A binder for this site has to cover exposed leucine and aromatic side chains while also accommodating the polar and charged groups among them, which are costly to bury without a partner. The site belongs to a carrier domain-containing protein from Streptomyces, and the design is a 93-residue minibinder that meets it with its second and third helices.

Target sequence: MQRLELTDLTRILRFWGGEEECVELTEDVQDLYWDELGYDSLSVLQTTGSIERKFDVLLDGELFELGDTPRRYLELVNRVLGSRAAV

Starting binder: SSKNLRFLKKFKEAVEKEVEELKEEGKPEEVVRDAKYLARVLEKLIEYLIKINASEKGKKDLREFLIKFLEDIAEEHPEEFKELAKEVEELQN

The two are predicted to dock like this:
């Protein structure tokens, strides 16, 4: 079963947003809103599209709004990935 | 601006045509799927521009995103995405 970890999410965000701008997503910042961490809706949208392609899954177009913190985002994504892991 | 929106809509239509051409050519499922996800990403970016009324920084970041996304696909499937990779070069210039 493949699961998206916090370190994977951080790597993808750095790829799209640039390495010098990225706040590392540690456990103690997972409950901050994306904009408090310096990520905008476009960078999360970019990350979502990358995940969709690499895992061949469809993610809710409103995932950024529903997963408004790194923790909530990871939970939503992994719920989808978990439902597809047996395939 | 409507200029970026018009560009994305035209590009999405071109990619959708490419998806169908790849299917007709009998290309591997993975290649067709990557082209399909490119079209889906373009659709999400169109929605982003409509919904968010993106700033000048957002527009620049959108262009950089498209270039990186296309390059990533072309690196994995260079033979099948050669024309799309050329389009990525033109977007950079």
């Amino acid at each position: 079963m493949q699961r998206l970890e916090l370190t994977d999410l951080t790597r993808i965000l750095r790829f799209w947003g640039g390495e010098e701008e990225c706040v590392e997503l540690t456990e103690d910042v997972q409950d901050l809103y994306w904009d408090e961490l310096g990520y905008d809706s476009l960078s999360v949208l970019q990350t979502t599209g990358s995940i969709e392609r690499k895992f061949d899954v469809l993610l809710d177009g409103e995932l950024f709004e529903l997963g408004d913190t790194p923790r909530r985002y990871l939970e939503l994504v992994n719920r989808v990935l978990g439902s597809r892991a047996a395939v | 601006s409507s200029k970026n929106l018009r560009f994305l809509k035209k590009f999405k239509e071109a990619v959708e045509k490419e998806v169908e051409e790849l299917k007709e050519e009998g290309k591997p499922e993975e290649v067709v799927r990557d082209a399909k996800y490119l079209a889906r990403v373009l659709e999400k970016l169109i929605e982003y521009l409509i919904k968010i009324n993106a700033s000048e920084k957002g527009k620049k970041d959108l262009r950089e995103f498209l270039i990186k996304f296309l390059e990533d696909i072309a690196e994995e499937h260079p033979e099948e995405f050669k024309e799309l990779a050329k389009e990525v070069e033109e977007l950079q210039n």

All structures and changes in binding described here are computed, and none has been checked by experiment. Substitutions are always in the binder, and each mutant is built on and compared with the baseline, the best design up to that point.

## Mutant 1

Phe65Val and Phe69Val shrink two aromatic residues on helix 3. Both rings lie against target Trp16, with the first also touching target Gln46 and the second target Arg53. Adding these substitutions is expected to weaken binding.

No reliable bound arrangement emerges. Valine may be too short to fill the space, and its branching suits helices poorly, but the two effects cannot be separated.

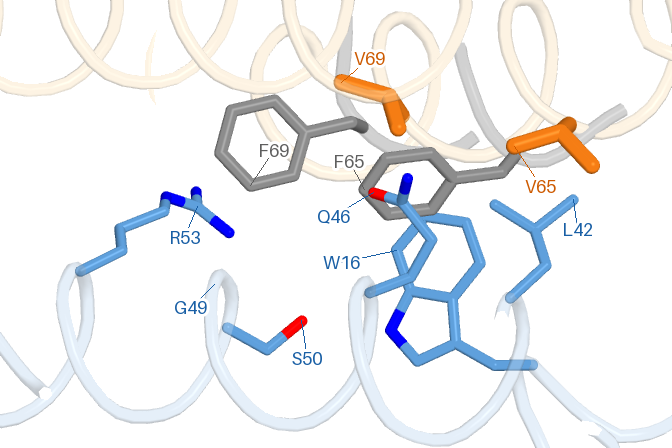
Phe65Val and Phe69Val near target Trp16, Gln46 and Arg53, with old side chains gray, new ones orange and target residues blue. These views use one predicted model apiece and draw its polar contacts as dashes; the discussion ignores those that don't recur across predictions.

## Mutant 2

Arg33Gln, Phe65Asn and Asp72Phe come together. Binder Arg33 forms a salt bridge with target Asp56, Phe65 covers target Trp16 and Gln46, and Asp72 pairs with target Arg53 and Lys54. The computed verdict is unfavorable.

The mutant cannot be placed with confidence. Lost charge pairing and lost nonpolar surface are both plausible causes.

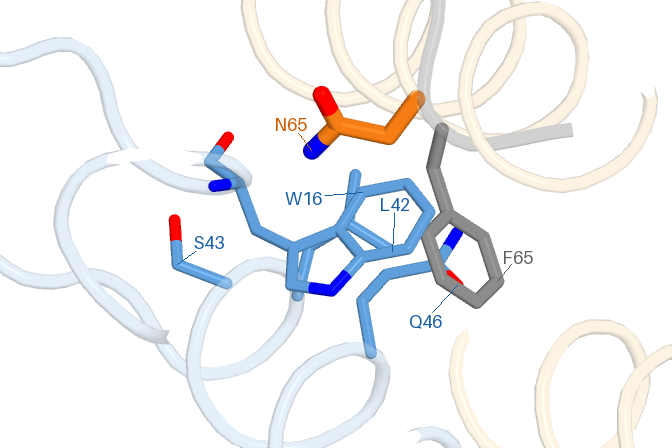
Phe65Asn beside target Trp16, Leu42 and Gln46.

## Mutant 3

Asp34Ala removes a helix 2 carboxylate that rests against target Arg53 in a salt bridge. Predicted binding deteriorates.

The bound geometry is uncertain, but this lone substitution suggests that the charge pair matters, even though other binder acids reach the same arginine.

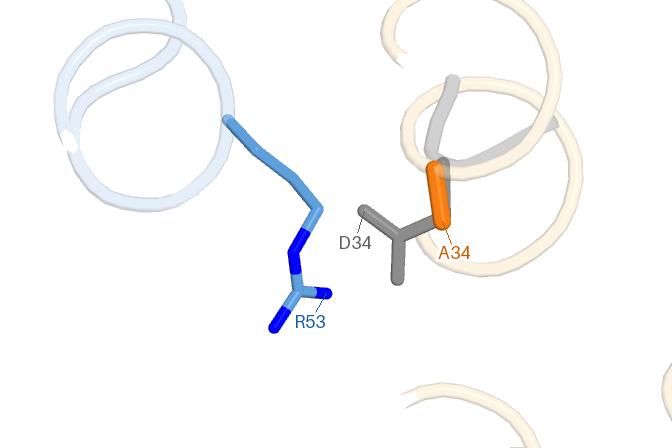
Asp34Ala, overlaid on the baseline pose, beside target Arg53.

## Mutant 4

Asp61Arg reverses a charge on helix 3. The aspartate makes a backbone hydrogen bond to target Gln46 and sits near the like charge of target Asp40. Compared with the baseline, the substitution produces tighter predicted binding.

The arginine forms a salt bridge with target Asp40, lies along target Leu42 and hydrogen-bonds to target Ser43. Turning repulsion into attraction probably outweighs the loss of contact between binder Tyr37 and target Leu58. This mutant becomes the baseline.

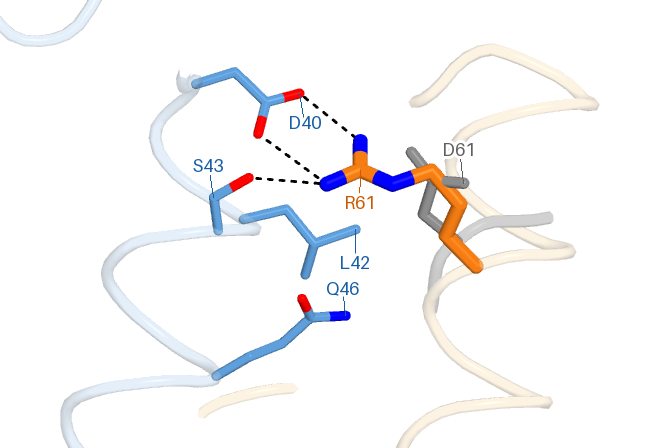
Asp61Arg among target Asp40, Leu42, Ser43 and Gln46.

## Mutant 5

Phe65Leu replaces the ring on target Trp16 and Gln46 with a smaller aliphatic group. Its predicted affinity comes out behind the baseline's.

Leucine keeps those partners and adds target Leu42, but binder Phe69 loses touch with target Arg53. The smaller residue may disturb how its neighbors sit.

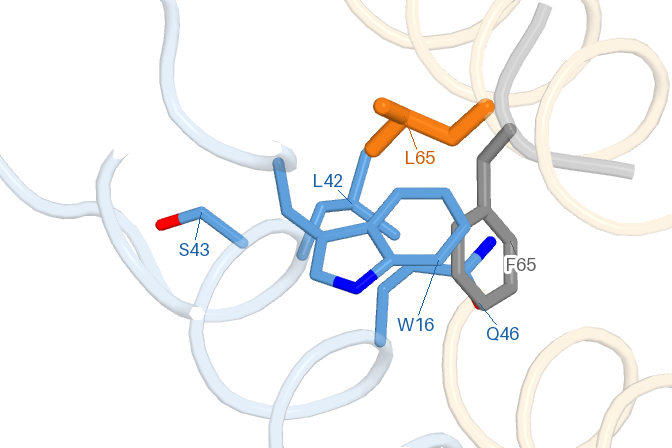
Phe65Leu with target Trp16, Leu42 and Gln46.

## Mutant 6

Arg33Lys changes the cation paired with target Asp56, and Gly58Met adds a side chain where the binder only grazes target Leu42. Together they are expected to tighten binding.

Lysine preserves the salt bridge, and methionine settles onto target Leu42. Helix 2 contacts also adjust: binder Val41 meets target Gly49, and binder Tyr48 trades contact with target Leu42 for a hydrogen bond to target Ser41. Methionine's added coverage is a plausible explanation, though neither substitution is tested alone. Both are carried forward.

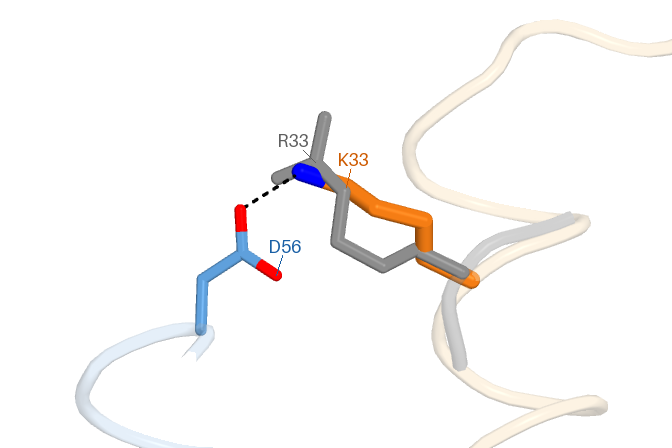
Arg33Lys beside target Asp56.

## Mutant 7

Phe65Leu is tried on this new baseline, again removing the ring from target Trp16 and Gln46. The prediction is strongly unfavorable.

There is no dependable complex to inspect. With these neighbors, leucine apparently cannot stand in for the ring.

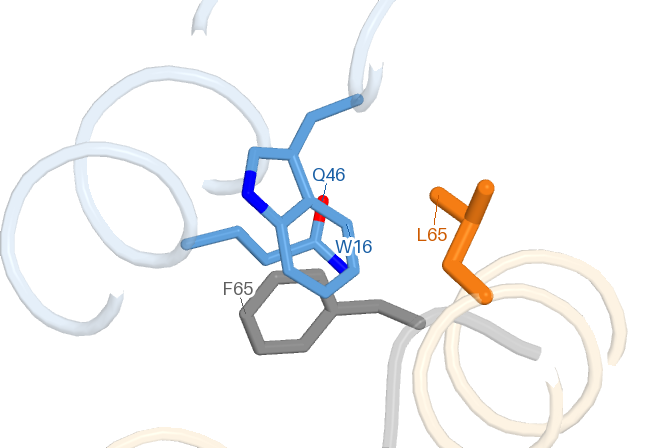
Phe65Leu near target Trp16 and Gln46.

## Mutant 8

Val41Asn puts an amide where valine touches target Gly49, and Leu62Ala trims a residue that just brushes target Leu42 and Gln46. Modelled binding remains comparable.

Both new residues make only glancing contact. Binder Leu45 leaves target Gln46, and binder Lys68 loses its hydrogen bond to the backbone of target Phe15, apparently at little net cost. The baseline stays.

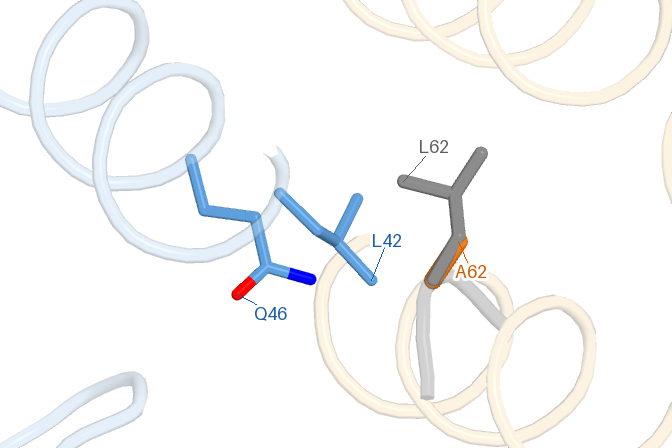
Leu62Ala beside target Leu42 and Gln46.

## Mutant 9

Phe65Tyr, Asp72Tyr and Ile73Tyr place three tyrosines on helix 3. The phenylalanine touches target Trp16 and Gln46, while the aspartate pairs with target Arg53 and the isoleucine leans on it. Relative to the baseline, the trio produces far looser predicted binding.

No convincing complex results. Crowding, a buried hydroxyl or the missing salt bridge could each contribute.

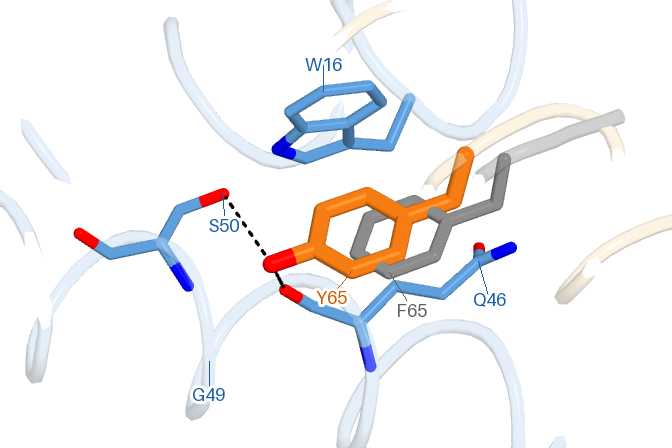
Phe65Tyr near target Trp16, Gln46, Gly49 and Ser50.

## Mutant 10

Leu62Ala now appears alone, shortening the leucine that skims target Leu42 and Gln46. Its computed affinity comes out even with the baseline's.

Alanine rests on target Leu42, and binder Lys44 gains a hydrogen bond to the backbone of target Leu59. The longer side chain seems dispensable, but the baseline is unchanged.

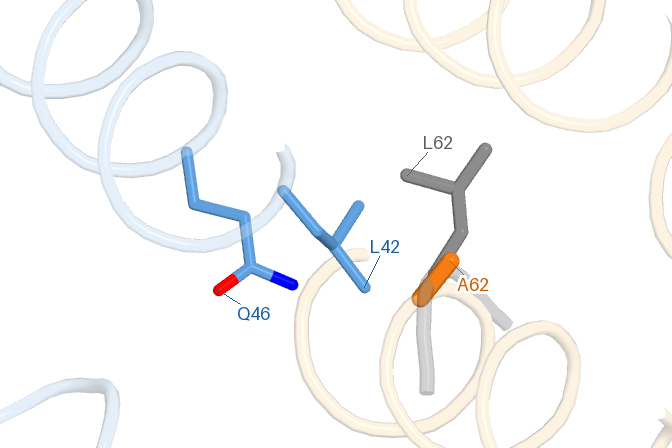
Leu62Ala with target Leu42 and Gln46.

## Mutant 11

Val41Asn replaces the valine on target Gly49, and Leu66Gly removes a side chain with no consistent target contact. Adding the pair is predicted to make binding much weaker.

The binder finds no well-defined placement, so contacts offer no explanation. In this sequence, glycine may loosen helix 3 or its packing within the binder.

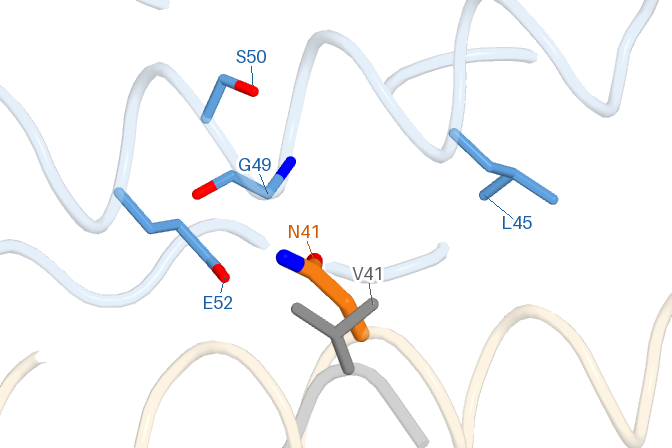
Val41Asn near target Leu45, Gly49, Ser50 and Glu52.

## Mutant 12

Val41Asn, Leu62Ala and Phe65Leu are combined. The valine touches target Gly49, the leucine grazes target Leu42 and Gln46, and the ring covers target Trp16 and Gln46. The computed call is favorable, and all three enter the baseline.

Binder Asn41 hydrogen-bonds to target Gln46, Ala62 meets target Leu42, and Leu65 spans target Trp16, Leu42 and Gln46. Binder Lys51 gains a salt bridge with target Glu65, although Arg61 loses its hydrogen bond to target Ser43.

On the same baseline, the first two substitutions together are neutral and the third alone is strongly unfavorable, so the gain belongs to the combination. Perhaps shrinking binder positions 62 and 65 together lets the helices settle in a way that neither change permits separately.

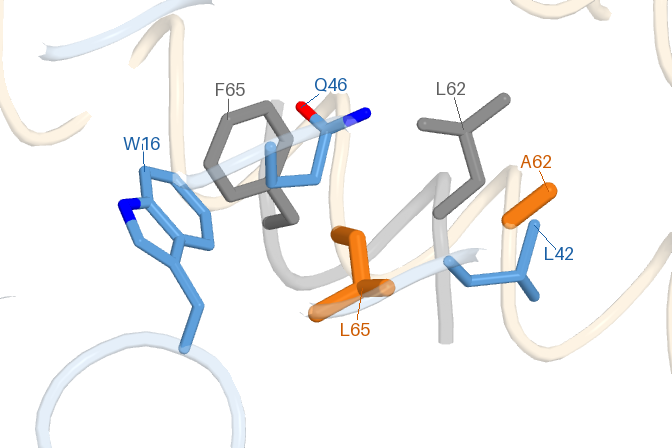
Phe65Leu and Leu62Ala with target Trp16, Leu42 and Gln46.

## Mutant 13

Leu66Tyr enlarges a residue that now lightly brushes target Gln46. Predicted binding deteriorates sharply.

The tyrosine finds no steady partner, and the binder shifts. Its Phe7 moves onto target Trp16, Leu42 and Ser43, while its Met58 and Arg61 leave target Leu42 and the salt bridge to target Asp40 breaks. The ring probably does not fit the previous arrangement.

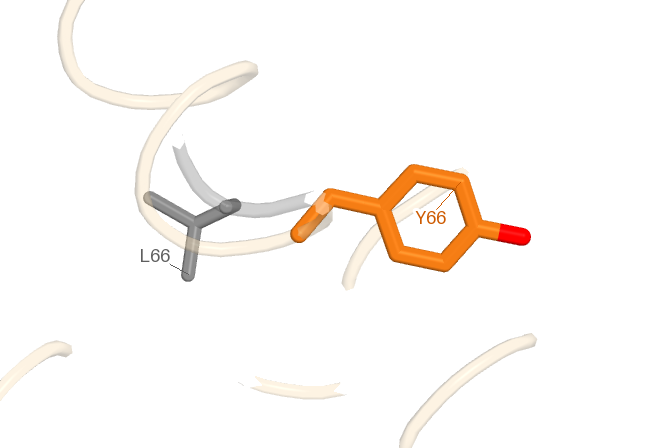
Leu66Tyr, with the old binder overlaid on the new pose and no target residue near enough to draw.

## Mutant 14

Leu66Gly strips away that same side chain at the edge of target Gln46. Against the baseline, it produces tighter modelled binding and is kept.

Glycine itself hardly reaches the target, but binder Leu45 regains contact with target Gln46, and binder Leu65 makes a backbone hydrogen bond to that glutamine. A salt bridge from binder Lys44 to target Glu52 is lost. Removing bulk may allow a closer fit. Mutant 11 differs only in having Leu62 and Phe65, so the benefit appears to depend on smaller neighbors.

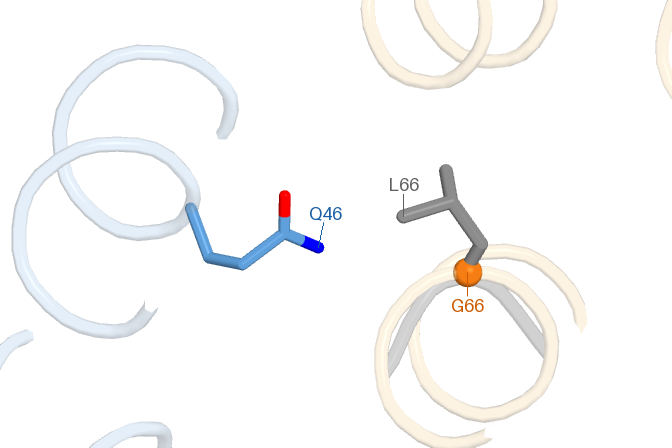
Leu66Gly beside target Gln46.

## Mutant 15

Asn41Leu, Phe69Gln and Asp72Leu redistribute polarity. The asparagine hydrogen-bonds to target Gln46, the ring covers target Trp16, Gly49 and Arg53, and the aspartate touches target Phe15 while pairing with target Arg53. Predicted affinity falls behind the baseline's.

Binder Leu41 touches target Gln46 without a hydrogen bond, Gln69 retains only target Trp16, and Leu72 lies on target Phe15 and Trp16. The new nonpolar contacts seem not to repay the losses around the target's glutamine and arginine.

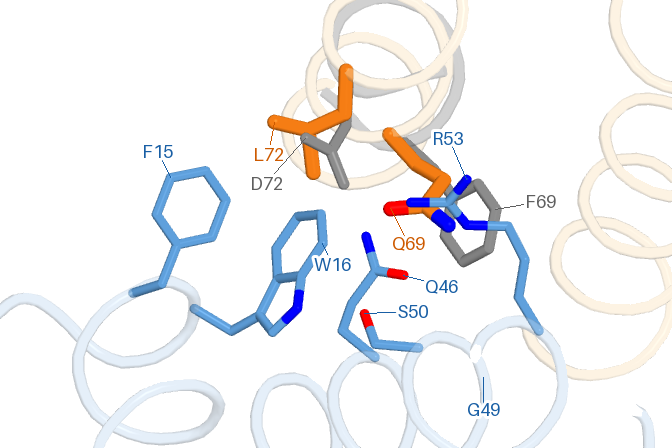
Phe69Gln and Asp72Leu near target Phe15, Trp16 and Arg53.

## Mutant 16

Tyr37Lys, Arg61Tyr and Asp72Phe span both helices. The tyrosine lies across target Glu52, Arg53 and Asp56, hydrogen-bonding to the last and to the backbone of target Val57. The arginine engages target Asp40 and Leu42, and the aspartate target Phe15 and Arg53. These substitutions are expected to weaken binding greatly.

No trustworthy structure emerges. Removing salt bridges at both ends of the site is a likely contributor, though no single substitution can be blamed.

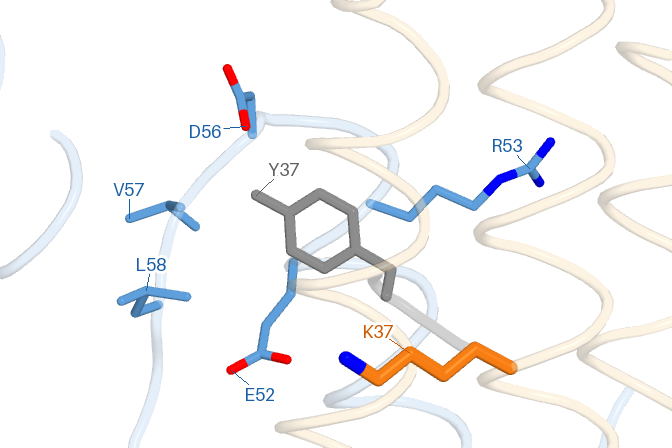
Tyr37Lys, overlaid on the baseline pose, near target Glu52, Arg53, Asp56 and Val57.

## Mutant 17

Tyr37Phe removes only the hydroxyl from the residue that hydrogen-bonds to target Asp56 and the target Val57 backbone. The predicted effect is neutral, and tyrosine stays.

The ring still covers target Glu52, Arg53 and Asp56. The hydrogen bonds probably add little because water can satisfy the same groups.

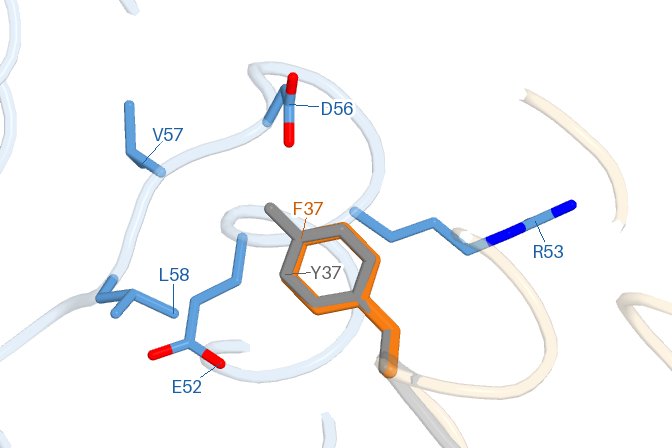
Tyr37Phe with target Glu52, Arg53, Asp56 and Val57.

## Mutant 18

Phe69His makes the ring on target Trp16, Gly49 and Arg53 smaller and more polar, while Ile73Ala shortens another residue touching that arginine. Computed binding deteriorates severely.

The binder's position is unresolved. The pair likely removes nonpolar cover from the target's tryptophan and arginine, though each substitution's share is unknown.

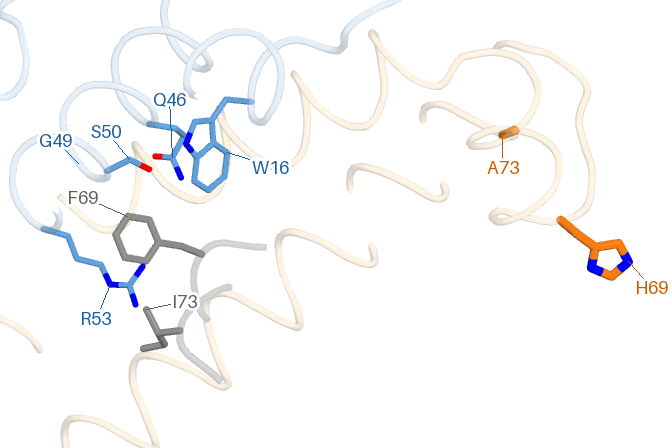
Phe69His and Ile73Ala, overlaid on the baseline pose, near target Trp16, Gly49 and Arg53.

## The design and the site

The best design overall is mutant 14, predicted to bind far better than the start, with a confidently modelled interface. It carries Arg33Lys, Val41Asn, Gly58Met, Asp61Arg, Leu62Ala, Phe65Leu and Leu66Gly.

Final binder: SSKNLRFLKKFKEAVEKEVEELKEEGKPEEVVKDAKYLARNLEKLIEYLIKINASEKMKKRARELGIKFLEDIAEEHPEEFKELAKEVEELQN

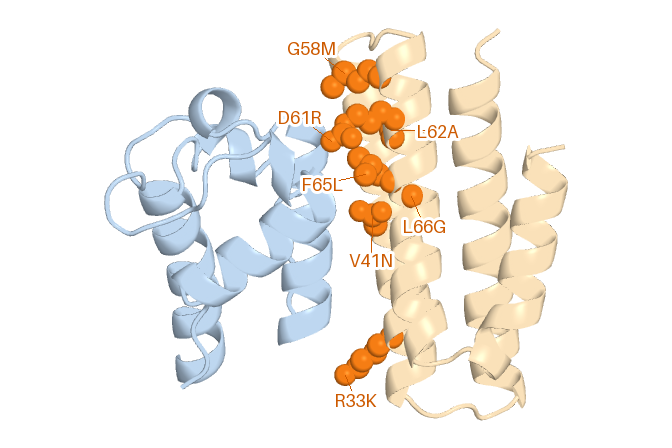
The final complex, with the target pale blue, the binder pale orange and side chains that differ from the start as orange spheres.

The predictions favor matched charges around a closely fitted center. The binder benefits from a cation at position 61 facing target Asp40 and an acid at 34 facing target Arg53. In the final model, binder acids at 72 and 76 also reach that arginine, a cation at 33 pairs with target Asp56, and another at 51 pairs with target Glu62 and Glu65.

Nonpolar cover is favored over target Trp16, Leu42 and Arg53, supplied by binder Met58, Ala62, Leu65, Phe69 and Ile73. Binder Tyr48 adds a broad contact around target Ser41 and Phe64, and a ring at binder position 37 serves with or without its hydroxyl. Around target Gln46, the preferred binder residues are Asn41, Ala62, Leu65 and Gly66, best treated as a set.

The predictions argue against an acid facing target Asp40, against stripping acids and nonpolar cover from target Arg53, and against a bulky ring at binder position 66. Shrinking binder position 65 or 66 is favored only when the neighboring residues change to match.